# Mutating an antibody Fv against a sulfhydryl oxidase

The target was a sulfhydryl oxidase from *Aegilops tauschii* subsp. *strangulata*, possibly a single domain of the protein.

Target sequence: MDTKVAPLTKEEVGRATWMLLHTIAAQFPDEPTRQQKRDAKELMALLSRIYPCKECAEHFKEVLKANPVQAGSQAEFSQWLCYVHNVVNRRSKRGEPKQIL

Starting Fv: VH: QVQLQQSGAELVKPGASVKLSCKASGYTFTSFYIYWVKQRPGQGLEWIGEILPGNGDTNFNEKFKSKATLTVDKSSSTAYMQLSSLTSEDSAVYYCTRDPTSKYWGQGTLVTVSA VL: DIQMTQSPASLSVSVGETVTITCRASENILFVLAWYQQKQGKSPQLLVYAASNLADGVPSRFSGSGSGTQYSLKINSLQSEDFGSYYCQHRLRLPFTFGGGTKLEIK

Structure prediction before any mutation:
């Protein structure tokens, strides 16, 4: 039995990342505490620094600078994340949703 | 330090074409959209269209789709806009700028269409 | 296309006054709105992004506000260097249209 798993592609990593982020946003509190708002902002910032695609991370950093995290409520954070996801997808080739950051 | 340097002023005749350039430096040219803006004398700003240099993907304001052609040269980090079938309505200053924030603008290129 | 209606088209004011410029979008643009200043003969310069965030180096007398379809740029204690033209732009989806502009002149 071969137990070695091949490295994920850029698209696979991105798809998993967006799935995680949208799940986090869907479960974000309706009335977040100040600390919860800071945590959402820090999560996005850390992701932009350590994401395992240098060009993706560089672009995402600029997207976050242009679009500061909106985490005043679950609805606000979910809408913000959807918008940012669409900005990243506009970068994708030939109309296919690009599932990288 | 991000910079966008545009080509010099153009004086052209009606019916001709012109190709404007926007040379980028200080960032990864292939990773960010560059878009173009038109400003007629004494008038406001119009978004023309954009190109992603990494793959050549373009999007246009429908108003300019048949007027403007956008290309890039990755080796020189230069974006180009060609304007065709020029009329007096095309006389304007044209700017390039970079997404996502439009913090960085070229200095503008004046195009004058004169008989 | 999303249309941006900016008012007033021009405004004559004195140094030291407070000015408010407004921009209305034809549909909800969330928070995705920028303000630019343009001096005669110069490129536009970013003042405000994401409705309320000041660009680096912009004096604190400038502020942006609004949500949904209604947005404002406020200039407190106007300075002589603030005269020029101002534009809003939405950035929600293509095309990224601009407002018609506001020319701010010395009274």
């Amino acid at each position: 039995m071969d137990t070695k798993v091949a490295p994920l592609t850029k698209e696979e990593v991105g798809r998993a990342t967006w799935m995680l982020l949208h799940t986090i946003a869907a479960q974000f509190p309706d009335e977040p505490t100040r600390q919860q708002k800071r945590d959402a902002k820090e999560l996005m910032a850390l992701l932009s620094r350590i994401y395992p695609c240098k060009e993706c991370a560089e672009h995402f950093k600029e997207v976050l600078k242009a679009n500061p995290v909106q985490a005043g409520s679950q609805a606000e954070f979910s809408q913000w994340l959807c918008y940012v996801h669409n900005v990243v997808n506009r970068r994708s080739k030939r109309g296919e949703p690009k599932q990288i950051l | 330090q991000v910079q966008l340097q545009q080509s010099g002023a153009e004086l052209v005749k009606p019916g001709a074409s012109v190709k404007l350039s926007c040379k980028a430096s200080g960032y990864t040219f292939t990773s960010f959209y560059i878009y173009w803006v038109k400003q007629r004398p004494g008038q406001g700003l119009e978004w023309i269209g954009e190109i992603l240099p990494g793959n050549g993907d373009t999007n246009f304001n429908e108003k300019f789709k048949s007027k403007a052609t956008l290309t890039v040269d990755k080796s020189s980090s230069t974006a180009y806009m060609q304007l065709s079938s020029l009329t007096s309505e095309d006389s304007a200053v044209y700017y390039c700028t970079r997404d996502p924030t439009s913090k960085y603008w070229g200095q503008g290129t004046l195009v004058t269409v004169s008989a | 296309d999303i249309q941006m209606t900016q008012s007033p088209a021009s405004l004559s004011v004195s140094v030291g006054e407070t000015v408010t410029i407004t921009c209305r979008a034809s549909e909800n643009i969330l928070f995705v709105l920028a303000w630019y200043q343009q001096k005669q003969g110069k490129s536009p310069q970013l003042l405000v992004y994401a409705a309320s965030n000041l660009a680096d180096g912009v004096p604190s007398r400038f502020s942006g506000s609004g949500s949904g379809t209604q947005y404002s740029l406020k200039i407190n204690s106007l300075q002589s260097e603030d005269f020029g033209s101002y534009y809003c732009q939405h950035r929600l989806r293509l095309p990224f249209t601009f407002g018609g502009g506001t020319k701010l002149e010395i009274k």

The site was largely helical. It included a charged stretch from Lys54 to Ala66, the loop that follows, the aromatic residues Trp80 and Tyr83, and a basic patch around Arg90.

Binder residues carry H: (heavy chain) or L: (light chain), and target residues have no prefix. Numbering is sequential along each chain, not by an antibody scheme. All structures and binding outcomes here were predicted, and none was measured. Each mutant was compared with the current lead, initially the starting Fv.

## H:F32D

H:Phe32, in CDR-H1, lay against Glu58, His59 and Glu62. With aspartate there, the predicted effect was negative, and the mutation was dropped.

H:Asp32 found no steady partner and the pose shifted. The light chain picked up contacts, but the H:Thr28 hydrogen bond to Glu58 and the H:Arg98 salt bridge to Glu62 were lost. A carboxylate was probably unwelcome between two glutamates, and too small to replace the ring.

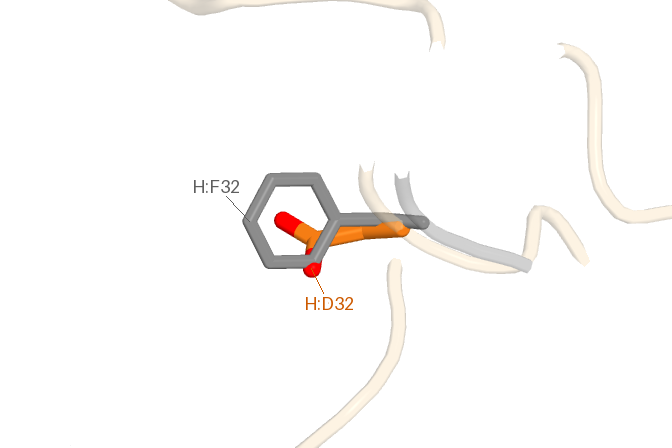
H:F32D, with the old binder overlaid on the new pose, the old side chain gray and the new one orange; target residues, blue in close-ups, are too distant to be drawn. Throughout, dashed lines are the polar contacts of just the one model drawn; the text follows the consensus of the predictions, so the two can differ.

## L:A50I

L:Ala50, in CDR-L2, only grazed Ala66 and Pro68. The isoleucine mutant underperformed badly in silico and was discarded.

No reliable pose emerged, leaving no contacts to interpret. A branched side chain may simply not fit beside this target loop.

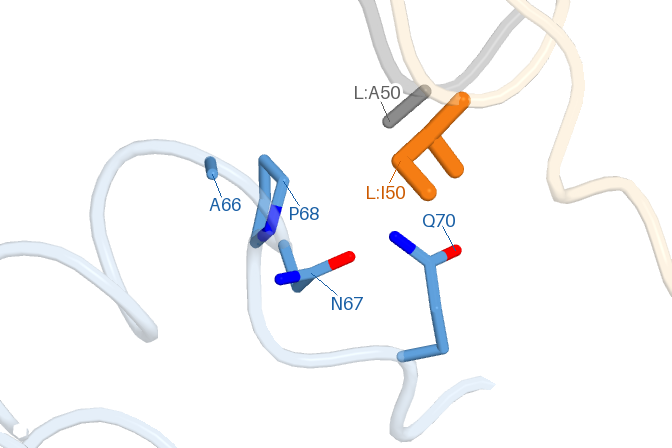
L:A50I with target Ala66, Asn67, Pro68 and Gln70.

## H:T28Y

H:Thr28, in CDR-H1, made a hydrogen bond to Glu58. Tyrosine gave higher predicted affinity, and this mutant became the current lead.

The ring lay across Lys54, Glu55 and Glu58. Covering the aliphatic parts of these side chains apparently outweighed both the hydrogen bond and the lost packing of L:Phe31 on Gln70 and Trp80 and of L:Leu94 on Arg90.

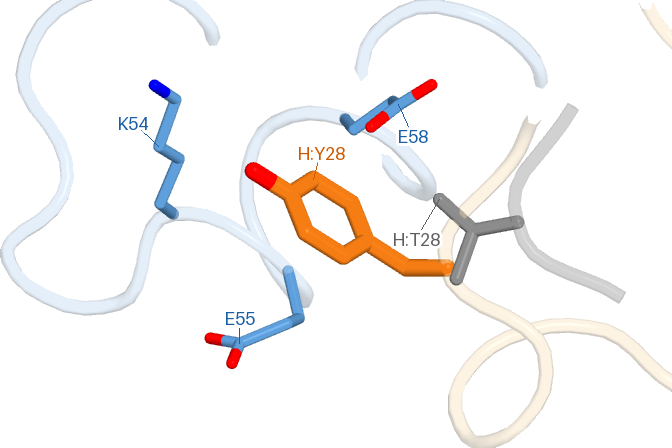
H:T28Y with target Lys54, Glu55 and Glu58.

## H:D99E

H:Asp99, in CDR-H3, formed a salt bridge with Arg90. Lengthening it to glutamate left predicted affinity about level, so aspartate stayed.

H:Glu99 instead rested on His59 and hydrogen-bonded to it. The new contact may have offset the old one, or the bridge may have contributed little.

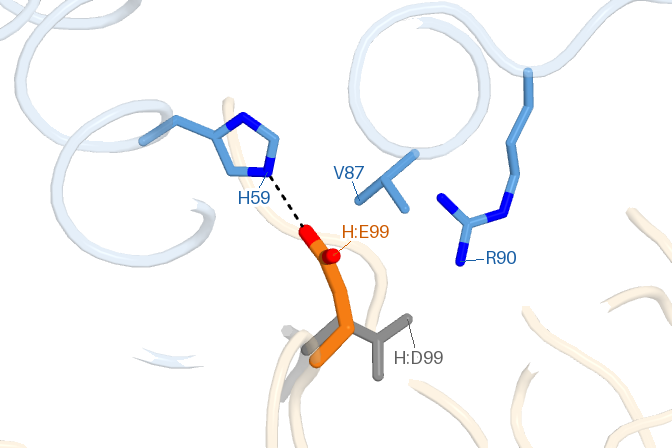
H:D99E with target His59, Val87 and Arg90.

## L:Y49S

The framework residue L:Tyr49 packed against Ala66. On its replacement with serine, the modelled interface improved, and the mutation joined H:T28Y in the current lead.

L:Ser49 still touched Ala66 and now hydrogen-bonded to its backbone. The pose shifted: L:Asn53 bonded to the Lys65 backbone and met Pro68, while H:Pro100 left Ala66. Removing the ring probably let the light chain reach backbone groups at the end of this helix.

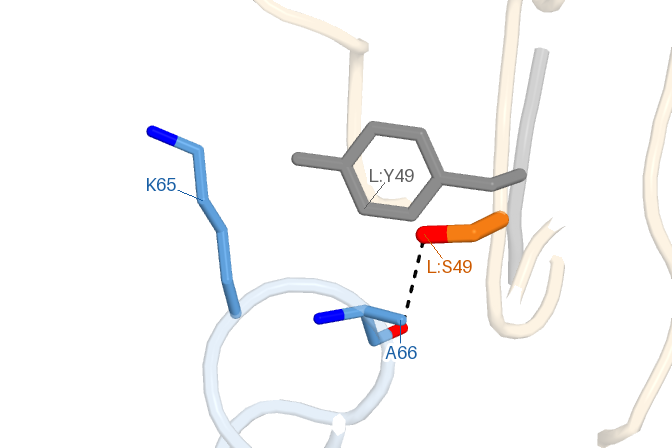
L:Y49S with target Lys65 and Ala66.

## H:P100K

H:Pro100, in CDR-H3, sat against Glu62 and Val63. Predicted affinity was far lower with lysine, which was not kept.

The complex could not be placed with confidence. Although Glu62 offered an opposite charge, a long, flexible side chain may have suited Val63 poorly, and the loop may have needed proline's rigidity.

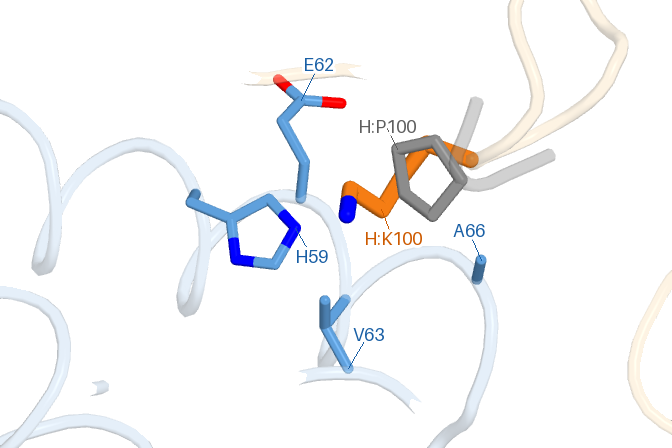
H:P100K with target His59, Glu62, Val63 and Ala66.

## L:F96R

L:Phe96, in CDR-L3, packed against Arg90. Arginine had a strongly negative predicted effect, and the current lead stood.

The Fv adopted a different pose, with L:Arg96 near another positive residue, Lys37. In the original pose, the mutation would have replaced a ring beside Arg90 with a like charge, a plausible cause of the move.

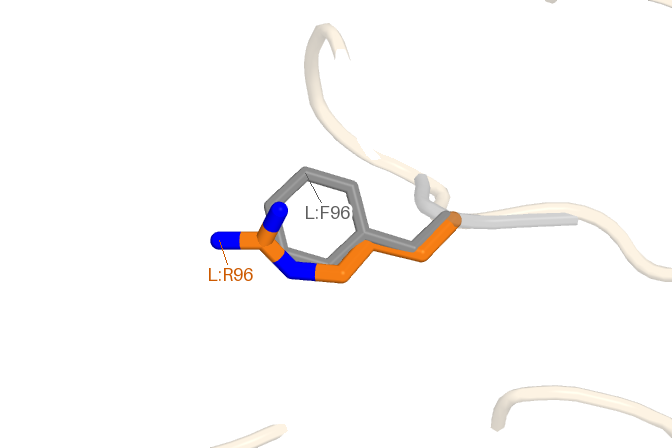
L:F96R, with the old binder overlaid on the new pose and no target residue near enough to draw.

## H:L52P

H:Leu52, in CDR-H2, leaned on Arg91. The modelled interface deteriorated with proline, so leucine was retained.

H:Pro52 only brushed Arg90, and a new hydrogen bond from H:Tyr28 to Lys54 did not compensate. Proline probably lacked the reach to cover Arg91 and may also have strained the loop.

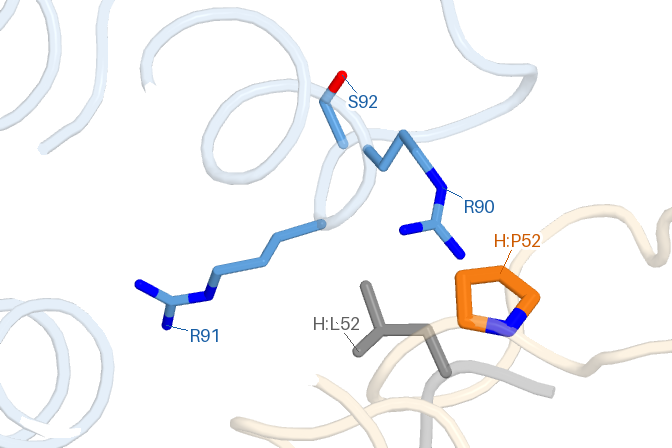
H:L52P with target Arg90, Arg91 and Ser92.

## H:D99S

H:Asp99, still paired with Arg90, was next changed to serine. This mutant underperformed in silico and was set aside.

H:Ser99 made only a glancing contact with Glu62. Glutamate had given up the same bridge at no clear cost, so serine's problem may have been that it was too short to supply a useful substitute contact.

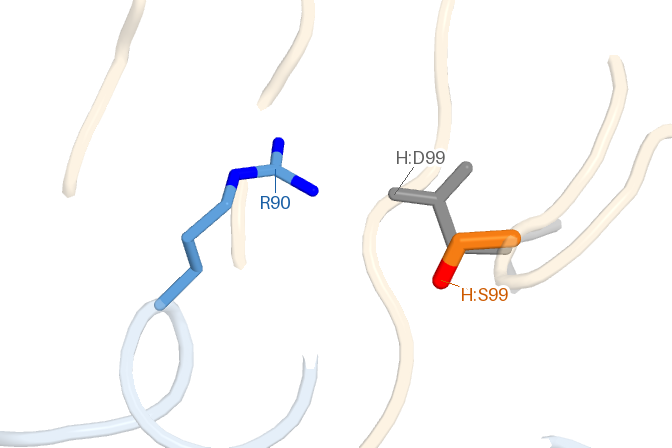
H:D99S with target Arg90.

## L:V32P

L:Val32, in CDR-L1, rested on Tyr83. The proline mutant outperformed the current lead in silico and replaced it, carrying H:T28Y+L:Y49S+L:V32P.

L:Pro32 kept the Tyr83 contact, and neighboring L:Phe31 regained its packing on Gln70. Proline sits well against aromatic rings, and it may have held the loop in a shape that presented L:Phe31 better.

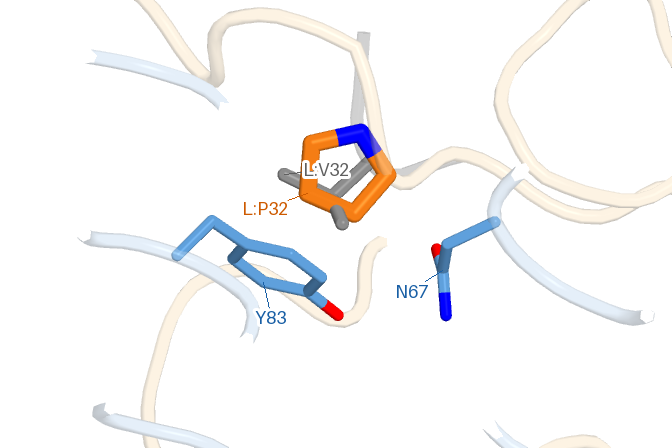
L:V32P with target Asn67 and Tyr83.

## L:L92Y

L:Leu92, in CDR-L3, had only marginal contact with Tyr83. The predicted effect of tyrosine was neutral, and it was not adopted.

L:Tyr92 remained just as loosely associated with Tyr83, suggesting that extra bulk here found little to cover.

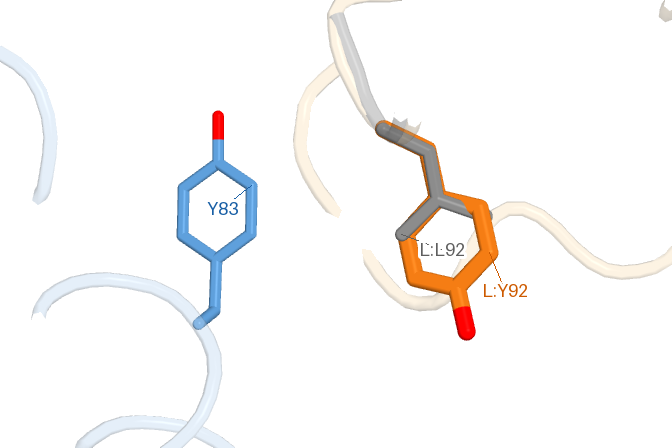
L:L92Y with target Tyr83.

## L:R91T

L:Arg91, in CDR-L3, made a backbone hydrogen bond to Tyr83, and its charge lay close to the target's Arg90. Threonine produced no clear change in predicted affinity, so arginine remained.

L:Thr91 kept the backbone bond, added another hydrogen bond to Tyr83 and removed the like-charge pairing. H:Thr58 and H:Asn59 also bonded to Arg94, and L:Leu92 settled on Tyr83. These apparent gains do not explain the flat outcome.

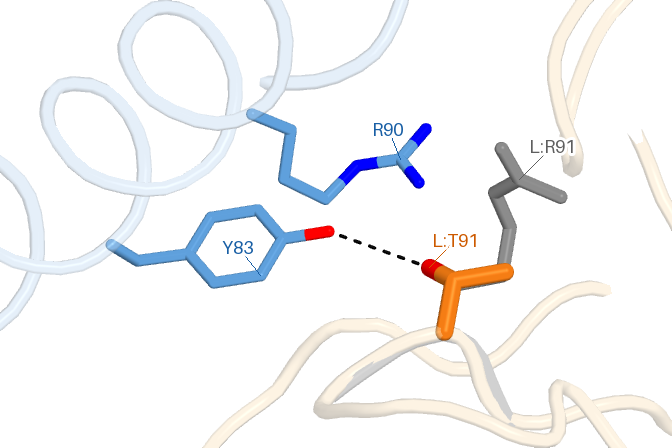
L:R91T with target Tyr83 and Arg90.

## H:F32Y

H:Phe32, now lying on His59 and Glu62, was replaced with tyrosine. The modelled interface held about steady, and the current lead was unchanged.

H:Tyr32 kept both contacts and hydrogen-bonded to Glu62, while L:Arg91 was no longer close to Arg90. Taken with the aspartate mutant, this suggested that the ring mattered more than an added polar group.

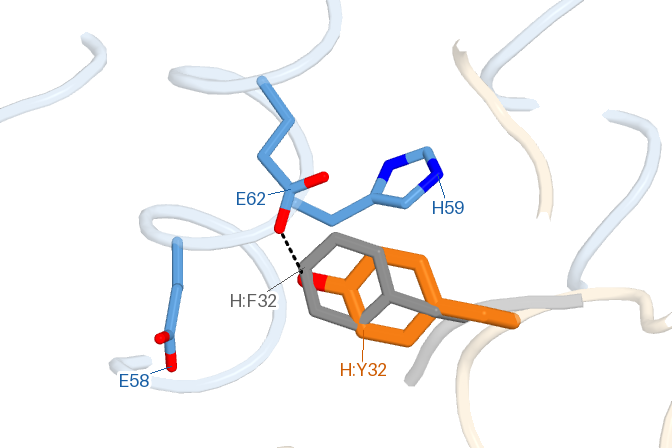
H:F32Y with target Glu58, His59 and Glu62.

## H:D99N

H:Asp99, the salt-bridge partner of Arg90, was changed to its neutral amide, asparagine. The mutant performed about equally in silico and was not carried forward.

H:Asn99 scarcely reached Arg90, and the like-charge contact between L:Arg91 and Arg90 disappeared. With glutamate and asparagine tolerated but serine not, a polar side chain of sufficient size seemed more important than the bridge itself.

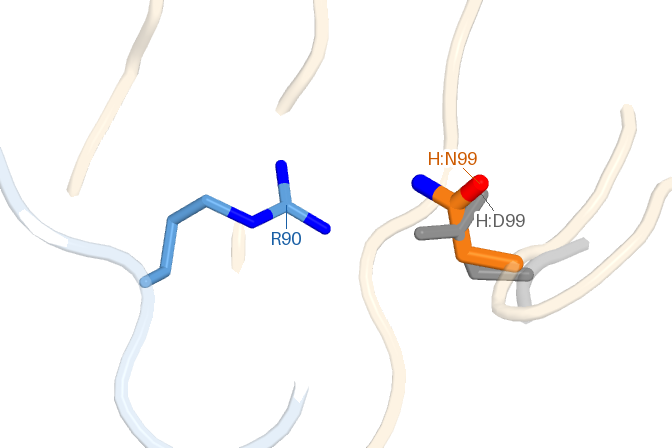
H:D99N with target Arg90.

## L:F96W

L:Phe96, still against Arg90, was enlarged to tryptophan. Predicted affinity was essentially unchanged, and phenylalanine was kept.

L:Trp96 packed on Arg90 as well. Either aromatic ring appeared to suit that arginine, whereas a positive side chain had not.

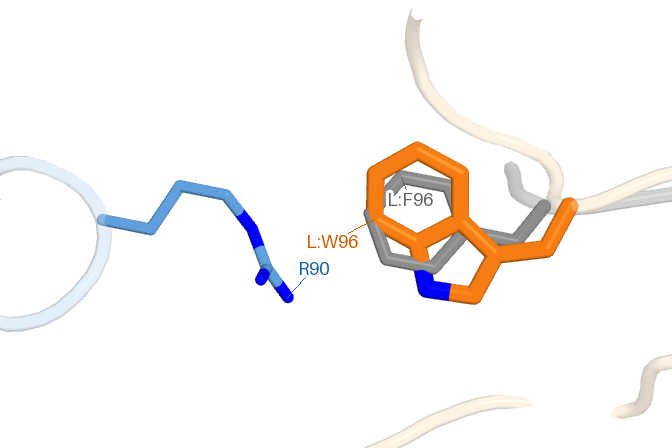
L:F96W with target Arg90.

## The resulting design

The best design was H:T28Y+L:Y49S+L:V32P. It far outperformed the starting Fv in silico, and its interface was predicted with confidence.

Final Fv: VH: QVQLQQSGAELVKPGASVKLSCKASGYYFTSFYIYWVKQRPGQGLEWIGEILPGNGDTNFNEKFKSKATLTVDKSSSTAYMQLSSLTSEDSAVYYCTRDPTSKYWGQGTLVTVSA VL: DIQMTQSPASLSVSVGETVTITCRASENILFPLAWYQQKQGKSPQLLVSAASNLADGVPSRFSGSGSGTQYSLKINSLQSEDFGSYYCQHRLRLPFTFGGGTKLEIK

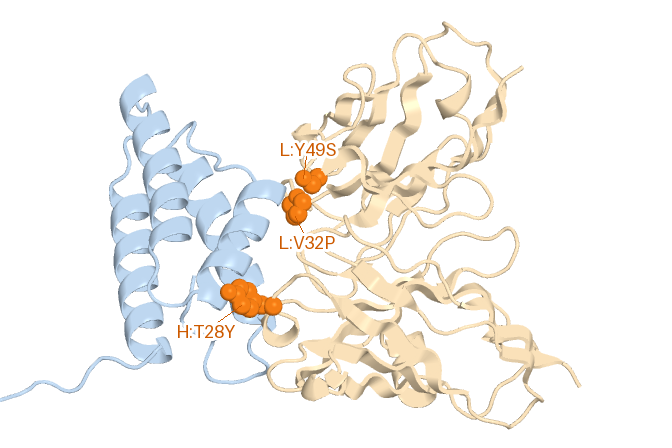
The final complex, with the target pale blue, the binder pale orange and the side chains that differ from the start as orange spheres.

## What the predictions favored on this target

Along the charged helix, the predictions favored ring-shaped side chains: tyrosine at H:28 over Lys54, Glu55 and Glu58, phenylalanine or tyrosine at H:32, and proline at H:100. H:Arg98, never mutated, supplied the salt bridge to Glu62.

Around Arg90, they favored an aromatic residue at L:96 and aspartate, glutamate or asparagine at H:99, with leucine at H:52 covering Arg91. The untested H:Tyr33 and H:Glu50 also engaged Arg90.

Near Ala66, small residues were preferred, namely serine at L:49 and alanine at L:50. Against Tyr83, proline at L:32 helped, while the mutations tried at L:91 and L:92 made little difference.

The predictions argued against aspartate at H:32, arginine at L:96, lysine at H:100, isoleucine at L:50, proline at H:52 and serine at H:99. Extra hydrogen bonds alone did not reliably raise predicted affinity.